# Mutating a nanobody against an MmcQ/YjbR family protein

The target was an MmcQ/YjbR family DNA-binding protein from the Terrabacteria group, possibly a single domain of it. Its binding site spanned two helical stretches and neighbouring loops, mixing hydrophobic side chains with acidic ones.

Target sequence: MSPSDRPSSPAVWARLRAICEALPGTTHKISHGELAWSVGEGRKARQFATTWDHHHDDRNGVLFAAPPGAQEQLVAGTPDHYFRPPYYGVRGWVGMYLDVADVDWDVVELHLGDAHQHTRG

Starting nanobody: EVQLQASGGGFVQPGGSLRLSCAASGANIKFFFSGWFRQAPGKEREFVSAIGGLVGDRHYYADSVKGRFTISRDNSKNTVYLQMNSLRAEDTATYYCAWRPLGISRGEYDYWGQGTQVTVSS

This is the structural model for those sequences.
């Protein structure tokens, strides 16, 4: 299946923004061509999520901060939906594909809320 | 292999309470969206409640049970609970626990326990 056969990116990004930007104290910026969301502002900002838009592959998704053990279990348990991202993956972050037909947006919201809470401390 | 054991059903009068348990083996509850469904004779299986989260717990309820039922879990016992208060005759059903890995559609639960009967009658 080629990337052109996957769900549209603009609707996905709009929905991600709505979820992330509803979380308290969230800021955003463009970082390395991706939209990134952080808790806090300026030099004290700590990222909790970023877009994955055709980055080294033809997939679309979101990367999010996660507690220890989550990456390993999610990727092993549901590899069609989760992946270990490069770079961010060293810090335990998880990638979730959003270019599949039946994305469960309640689960996406759950992950982003958890990432926000985990990052805020 | 994931196995789910539901228990705690029984007979109770209207206004009474029951607590259902769903214990699992072969998987870590923390990485699942865990739910309760029910089916009365002659009716389709319907969603009751679900719980999930990697950091804190998120709780979901069907409108018909909000305020009366409370879902919870104990990750150390790999067990999900459904506290059912203010029970009504229409809550009579076989209750099933079901788990799905996070990221799979809500309607496609992969693992199902045996049912436990809840009967609410005078």
């Amino acid at each position: 299946m080629s990337p052109s056969d996957r769900p549209s990116s603009p609707a996905v990004w709009a929905r991600l923004r709505a979820i992330c930007e509803a979380l308290p104290g969230t800021t955003h910026k463009i970082s390395h061509g991706e939209l990134a969301w952080s808790v806090g502002e300026g030099r004290k900002a700590r990222q909790f999520a970023t877009t994955w838009d055709h980055h080294h592959d033809d997939r679309n998704g979101v990367l999010f901060a996660a507690p220890p053990g989550a990456q390993e279990q999610l990727v092993a348990g549901t590899p069609d939906h989760y992946f270990r991202p490069p770079y961010y993956g060293v810090r335990g972050w998880v990638g979730m594909y959003l270019d599949v037909a039946d994305v469960d947006w309640d689960v996406v919201e759950l992950h982003l809320g958890d990432a926000h809470q985990h990052t805020r401390g | 292999e994931v196995q789910l054991q539901a228990s705690g059903g029984g007979f109770v009068q209207p206004g009474g309470s029951l607590r259902l348990s769903c214990a699992a083996s072969g998987a870590n509850i923390k990485f699942f969206f865990s739910g309760w469904f029910r089916q009365a004779p002659g009716k389709e299986r319907e969603f009751v409640s679900a719980i999930g989260g990697l950091v804190g717990d998120r709780h979901y309820y069907a409108d018909s049970v909000k305020g009366r039922f409370t879902i919870s879990r104990d990750n150390s016992k790999n067990t999900v609970y459904l506290q059912m208060n203010s029970l009504r005759a229409e809550d009579t059903a076989t209750y099933y626990c079901a788990w799905r890995p996070l990221g799979i559609s809500r309607g496609e639960y992969d693992y199902w326990g045996q049912g436990t009967q809840v009967t609410v009658s005078s």

All structures and outcomes here were computational predictions, and none was measured in an assay. Residues are numbered sequentially along each chain, not by an antibody scheme. Target residues are marked as such, and all others belong to the nanobody.

At the start, CDR1 touched target G69, A70 and Q73, while CDR2 lay against target P67, L110, D114 and Q117. CDR3 set L102 among target L74, L110 and H111, and formed salt bridges from R100 and R106 to target D104 and D106, respectively. Each mutant was made from, and compared with, the baseline, meaning the best design up to that point.

## 1. V55L/I104M

V55L/I104M ranked about level with the starting design, which remained the baseline. In CDR2, leucine kept valine's contacts and also reached target H118. In CDR3, residue 104 left target T78 for target H81, M96, V103, V107 and V108, and its backbone hydrogen-bonded to target Y82. Backbone hydrogen bonds from G103 and R106 disappeared, however, so gains and losses may have cancelled.

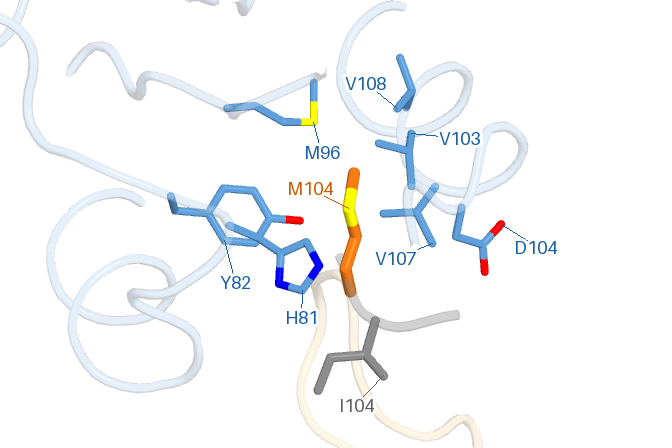
I104M is shown with target H81, Y82, M96 and V107, with the old side chain gray, the new one orange and target residues blue. The close-ups each come from a single predicted structure, whose polar contacts are dashed; a bond that most other predictions lack is treated as absent in the text.

## 2. R106K

R106K scored above the baseline and replaced it. This CDR3 arginine had formed a salt bridge with target D106 and a backbone hydrogen bond to target D104. Lysine instead packed against target D102 and D104 and made a backbone-to-backbone hydrogen bond with the former. Elsewhere, F33 met target L110, and the G56 and L102 backbones gained hydrogen bonds, while L54 and I104 lost some packing. The benefit probably came from a reseated interface, since it survived the loss of a salt bridge.

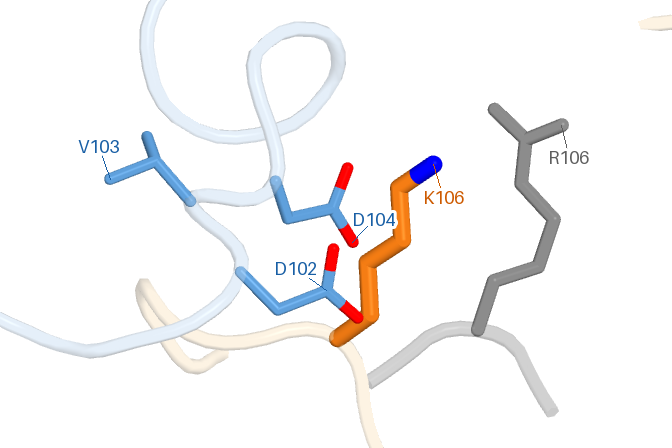
R106K is shown near target D102, V103 and D104, with the old binder laid onto the new pose.

## 3. F31Y/P101H

The predicted effect of F31Y/P101H was positive, and both mutations were carried forward. In CDR1, tyrosine kept the ring's packing on target A70 and Q73 and added target G69. In CDR3, proline had only grazed target T78, whereas histidine rested on target G77. Glycine exposes the backbone, which may suit a flat ring. The L102 backbone switched its hydrogen bond from target T78 to Y82, although L54 and V55 lost contacts with target D114. Neither mutation could be credited alone.

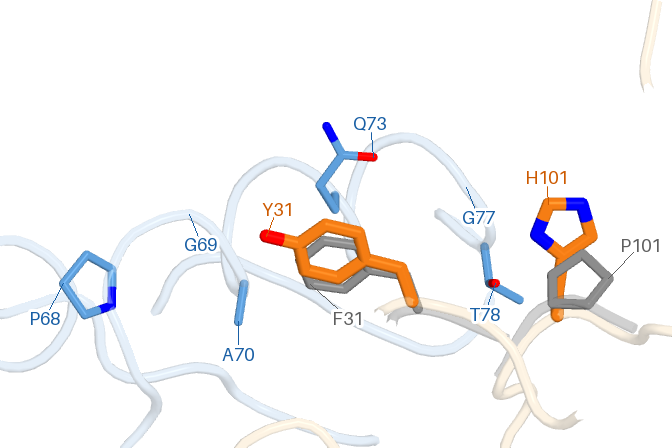
F31Y and P101H are shown with target G69, A70, Q73, G77 and T78.

## 4. E108D

E108D scored about the same as the baseline and was not kept. Neither acid made steady contact with the target from this CDR3 position, so shortening the side chain apparently changed little.

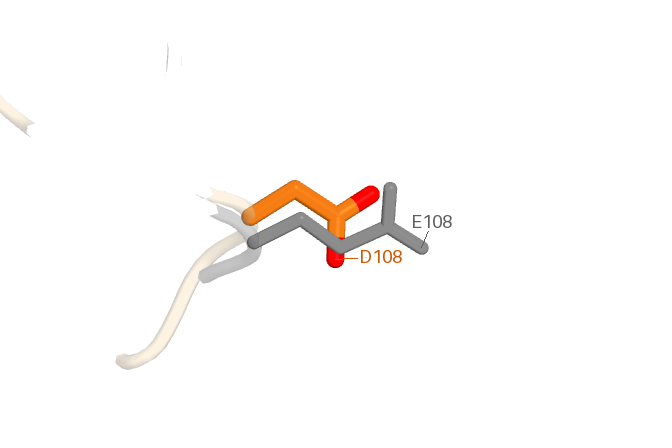
E108D is shown with no target residue close enough to be drawn.

## 5. Y31S/V55N/G103R

Y31S/V55N/G103R ranked lower than the baseline and was dropped. Serine gave up the tyrosine's packing and only brushed target Q73. Asparagine barely reached target D114, where valine had covered target P67, D114 and Q117. Arginine did pack on target T78 and H81, which glycine had merely skimmed. Shedding two packed surfaces plausibly outweighed that gain.

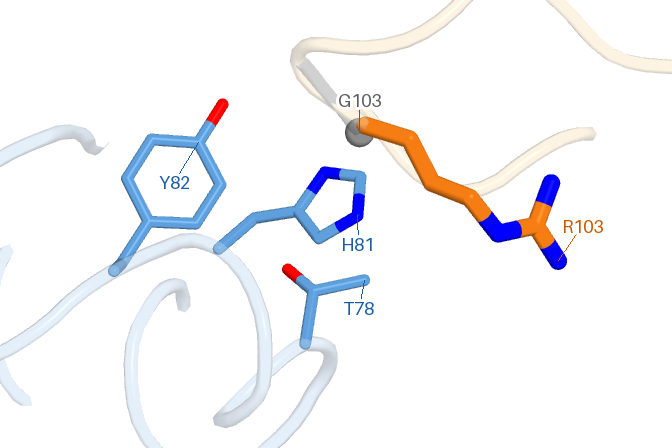
G103R is shown with target T78, H81 and Y82.

## 6. G103Y/I104N

G103Y/I104N scored far below the baseline and was discarded. No reliable binding pose emerged. In the baseline, I104 nestled among target H81, Y82, M96 and V100, with backbone hydrogen bonds to target H81 and D104. Polar asparagine would suit this largely hydrophobic patch poorly, and tyrosine might crowd the space beside G103. Either could have been responsible.

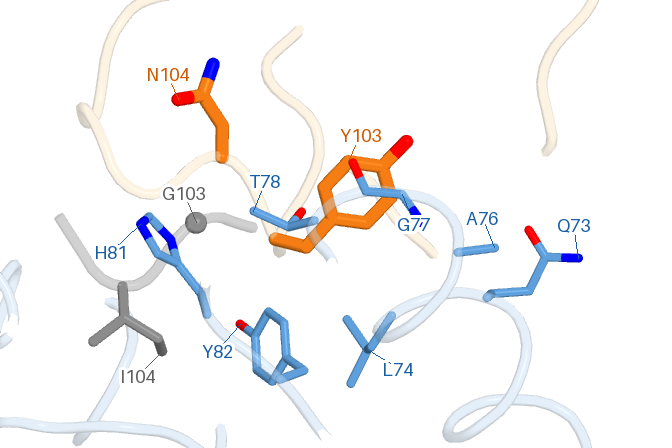
I104N and G103Y are shown near target G77, T78, H81 and Y82, with the mutant laid onto the earlier design's pose.

## 7. R58Q

R58Q was expected to reduce affinity sharply, so arginine stayed. From CDR2, it had packed on target L110, hydrogen-bonded to the target G113 backbone and formed a salt bridge with target D114. Glutamine, shorter and uncharged, held no steady contact. CDR3 suffered too: although S105 gained a hydrogen bond to target D102, L102 lost target L74, and I104 lost its packing on target Y82 and its hydrogen bond to target H81. This single mutation suggested that R58 steadied the whole interface.

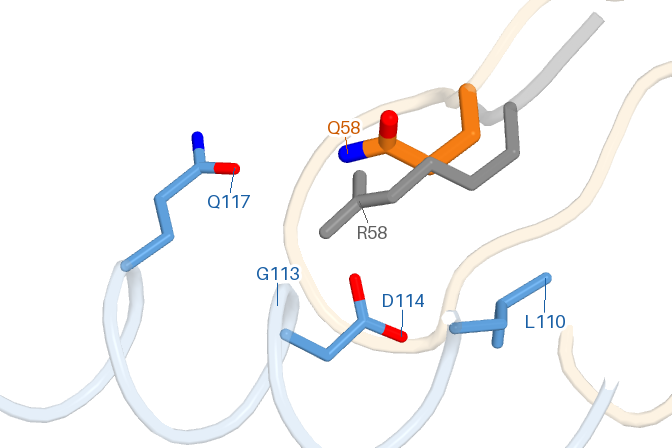
R58Q is shown with target L110, G113, D114 and Q117.

## 8. G56D/L102R/G103M

The predicted effect of G56D/L102R/G103M was strongly negative, and the baseline stood. The mutant could not be placed confidently on the target. L102 had packed on target L74 and H111, where a buried arginine would probably be costly. Aspartate at 56 could have been repelled by nearby target D114, and methionine added bulk at 103. These possible causes were not separated.

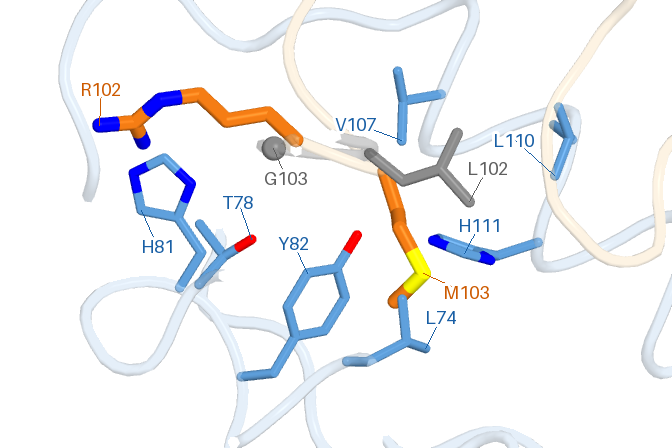
L102R and G103M are shown near target L74, Y82, V107 and H111, with the mutant laid onto the earlier design's pose.

## 9. L102D/I104F

L102D/I104F ranked far lower than the baseline and was rejected. It had no dependable pose, and both hydrophobic contact residues of CDR3 had changed. Aspartate put a charge where leucine had met target L74, while a rigid phenyl ring may not have fitted isoleucine's place beside target Y82 and M96.

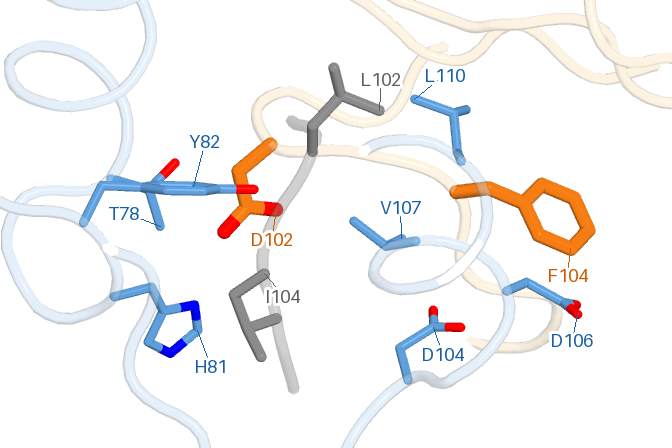
I104F and L102D are shown near target H81, Y82, V107 and L110, with the mutant laid onto the earlier design's pose.

## 10. V55I/G56R/K106R

V55I/G56R/K106R scored well below the baseline and was not adopted. Isoleucine kept valine's contacts and added target H118, and R56 packed on target Q117. R106 kept the backbone hydrogen bond to target D102 and the packing on target D104, but no longer packed on target D102. Restoring arginine reversed an earlier favorable mutation, yet these modest contact changes did not explain so large a drop.

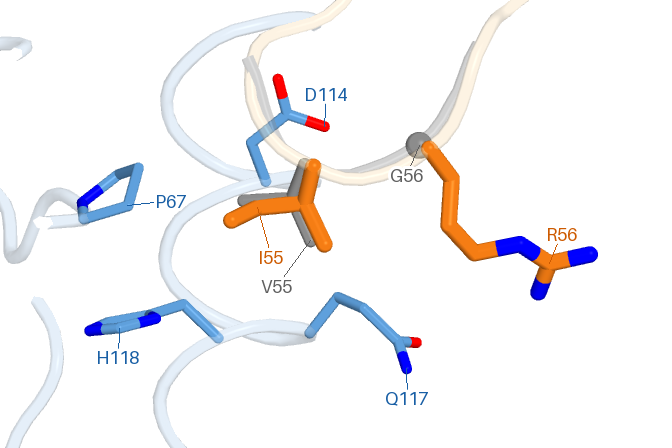
V55I and G56R are shown with target P67, D114, Q117 and H118.

## 11. R58A/H101Y/I104L

R58A/H101Y/I104L was expected to reduce affinity greatly, and the baseline was retained. Alanine lost arginine's salt bridge and hydrogen bond, leaving slight contact with target L110. Tyrosine did not hold histidine's place on target G77, and leucine only skirted target T78, H81 and D104. L102 also left target L74. Given the R58Q result, removing arginine might have been enough, so leucine's own fit at 104 remained uncertain.

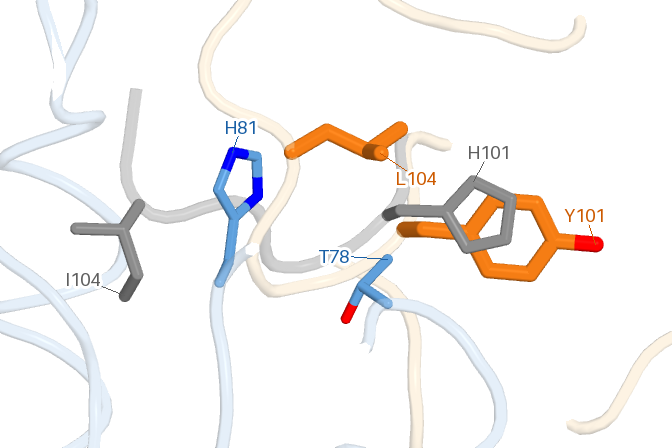
I104L and H101Y are shown near target T78 and H81, with the old binder laid onto the new pose.

## 12. F33I/G56L

F33I/G56L ranked higher and became the baseline. In CDR1, residue 33 gave up packing on target L110 for a light touch on target V107. Where G56 had made only faint contact, leucine packed on target Q117, and the backbones of both L56 and V55 hydrogen-bonded to target D114. Firmer seating of CDR2 around this carboxylate was a likely explanation, though neither mutation was tried alone.

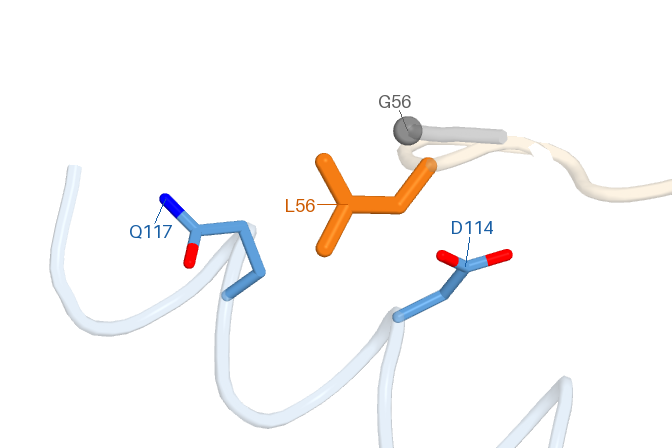
G56L is shown with target D114 and Q117.

## 13. G52T/L102P

The predicted effect of G52T/L102P was markedly negative, and neither mutation was kept. No convincing pose was found. Proline removed the leucine that packed on target L74 and H111. It also lacks a backbone NH and restricts loop shape, which could have disrupted the hydrogen bond to target Y82. Threonine may have added crowding in CDR2 near target L110.

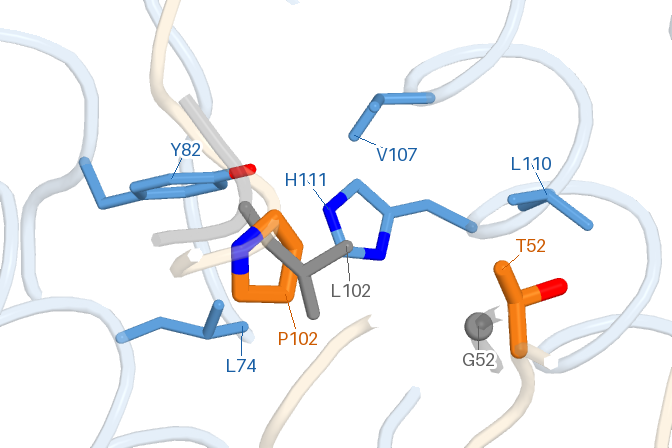
L102P and G52T are shown with target L74, Y82, V107, L110 and H111.

## 14. L54G/H101F

L54G/H101F scored far below the baseline and was set aside. Its pose was unreliable. The L54 backbone had hydrogen-bonded to target D114, and flexible glycine may have loosened that turn of CDR2. Phenylalanine, larger and less polar than histidine, may instead have sat poorly on target G77.

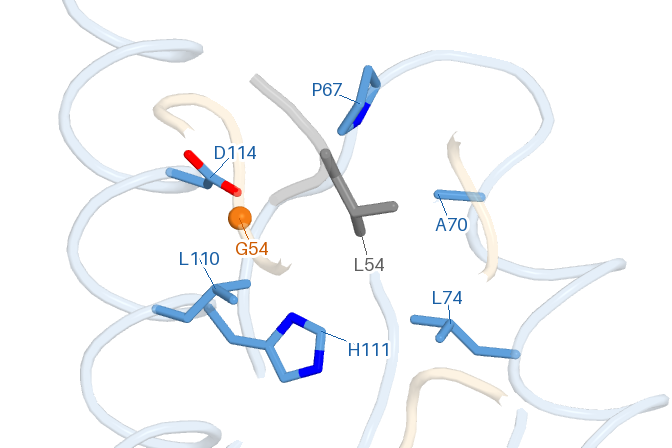
L54G is shown near target P67, A70, L110 and D114, with the mutant laid onto the earlier design's pose.

## 15. G52A

G52A was expected to enhance affinity and was carried forward. Like glycine, alanine made only marginal contact with target L110, but R58 gained a hydrogen bond to that residue's backbone. The benefit was therefore probably indirect, with a methyl group steadying CDR2 while adding little bulk.

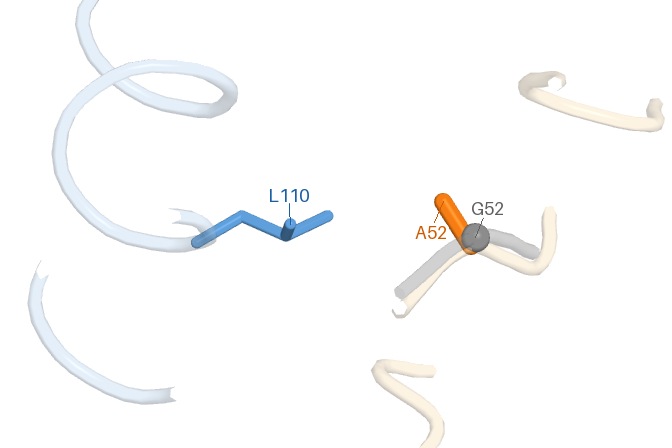
G52A is shown with target L110.

## 16. R100K/G103A/G107S

R100K/G103A/G107S scored above the baseline and took its place. Lysine gave up arginine's salt bridge with target D104. A103 kept glycine's light contacts with target T78, H81, Y82, D104 and V107, and residue 107 made no steady contact before or after. The contacts did not explain the gain, although replacing two glycines might have stiffened CDR3 in a useful shape.

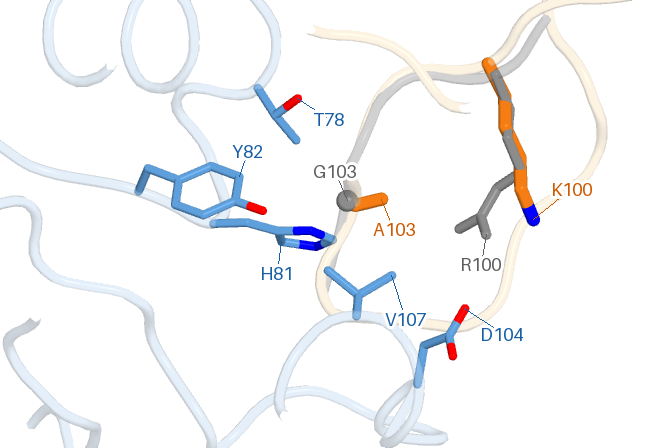
G103A and R100K are shown with target T78, H81, Y82, D104 and V107.

## 17. V55Y

V55Y ranked lower than the baseline, so valine stayed. Tyrosine kept the backbone hydrogen bond to target D114 and the packing on target D114 and Q117, but exchanged target P67 for H118. R58 also lost its hydrogen bond to the target L110 backbone. The large ring may have shifted CDR2 out of its best position.

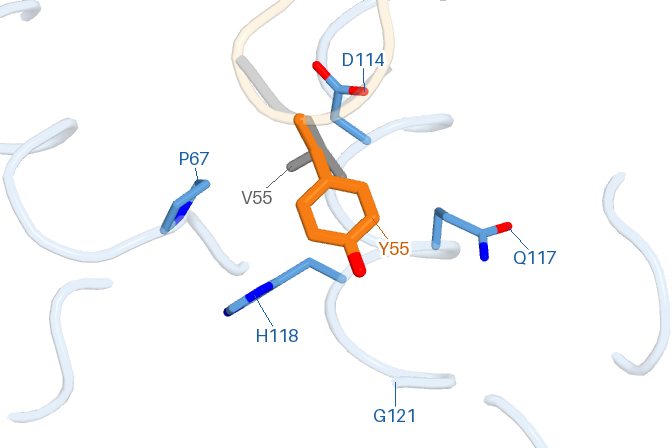
V55Y is shown with target P67, D114, Q117 and H118.

## What the predictions favored

The best design was mutant 16, which carried F31Y/F33I/G52A/G56L/R100K/P101H/G103A/R106K/G107S. It ranked far higher than the starting nanobody, and its interface was predicted with confidence.

Final nanobody: EVQLQASGGGFVQPGGSLRLSCAASGANIKYFISGWFRQAPGKEREFVSAIAGLVLDRHYYADSVKGRFTISRDNSKNTVYLQMNSLRAEDTATYYCAWKHLAISKSEYDYWGQGTQVTVSS

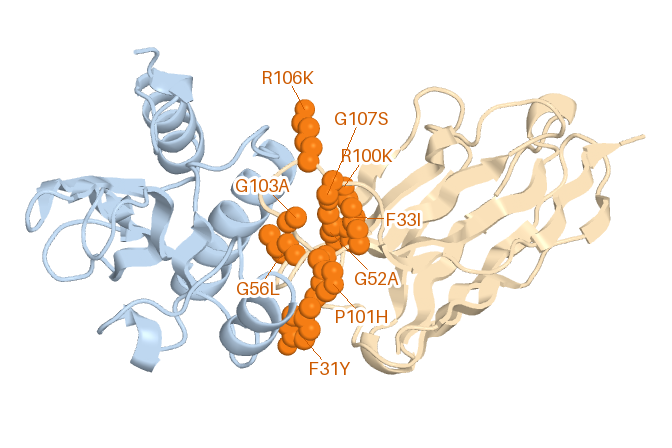
The whole final complex is shown with the target pale blue, the binder pale orange and side chains that differ from the start as orange spheres.

In CDR2, the predictions favored arginine at 58, long and charged enough to pack on target L110 and pair with target D114. That aspartate also took hydrogen bonds from the backbones of L54, V55 and L56. Position 55 suited a compact hydrophobic residue against target P67, and position 52 suited alanine.

In CDR3, they favored aliphatic side chains at 102 and 104: leucine against target L74 and V107, and isoleucine against target H81, Y82, M96 and V100. Backbone hydrogen bonds secured this loop, and lysine was preferred to arginine at 106, beside target D102 and D104. The rings of Y31 in CDR1 and H101 in CDR3 covered the target surface around G69 and G77, though they were introduced together.

The clearest changes to avoid were removing R58 and placing tyrosine at 55. Charge or proline at 102, asparagine or phenylalanine at 104, bulk at 103 and glycine at 54 also accompanied lower ranks, but only in combinations. Reaching target H118 never coincided with a gain, and the starting CDR3 salt bridges appeared dispensable. Overall, the predictions favored close hydrophobic packing and well-placed loop backbones around one key charge pair.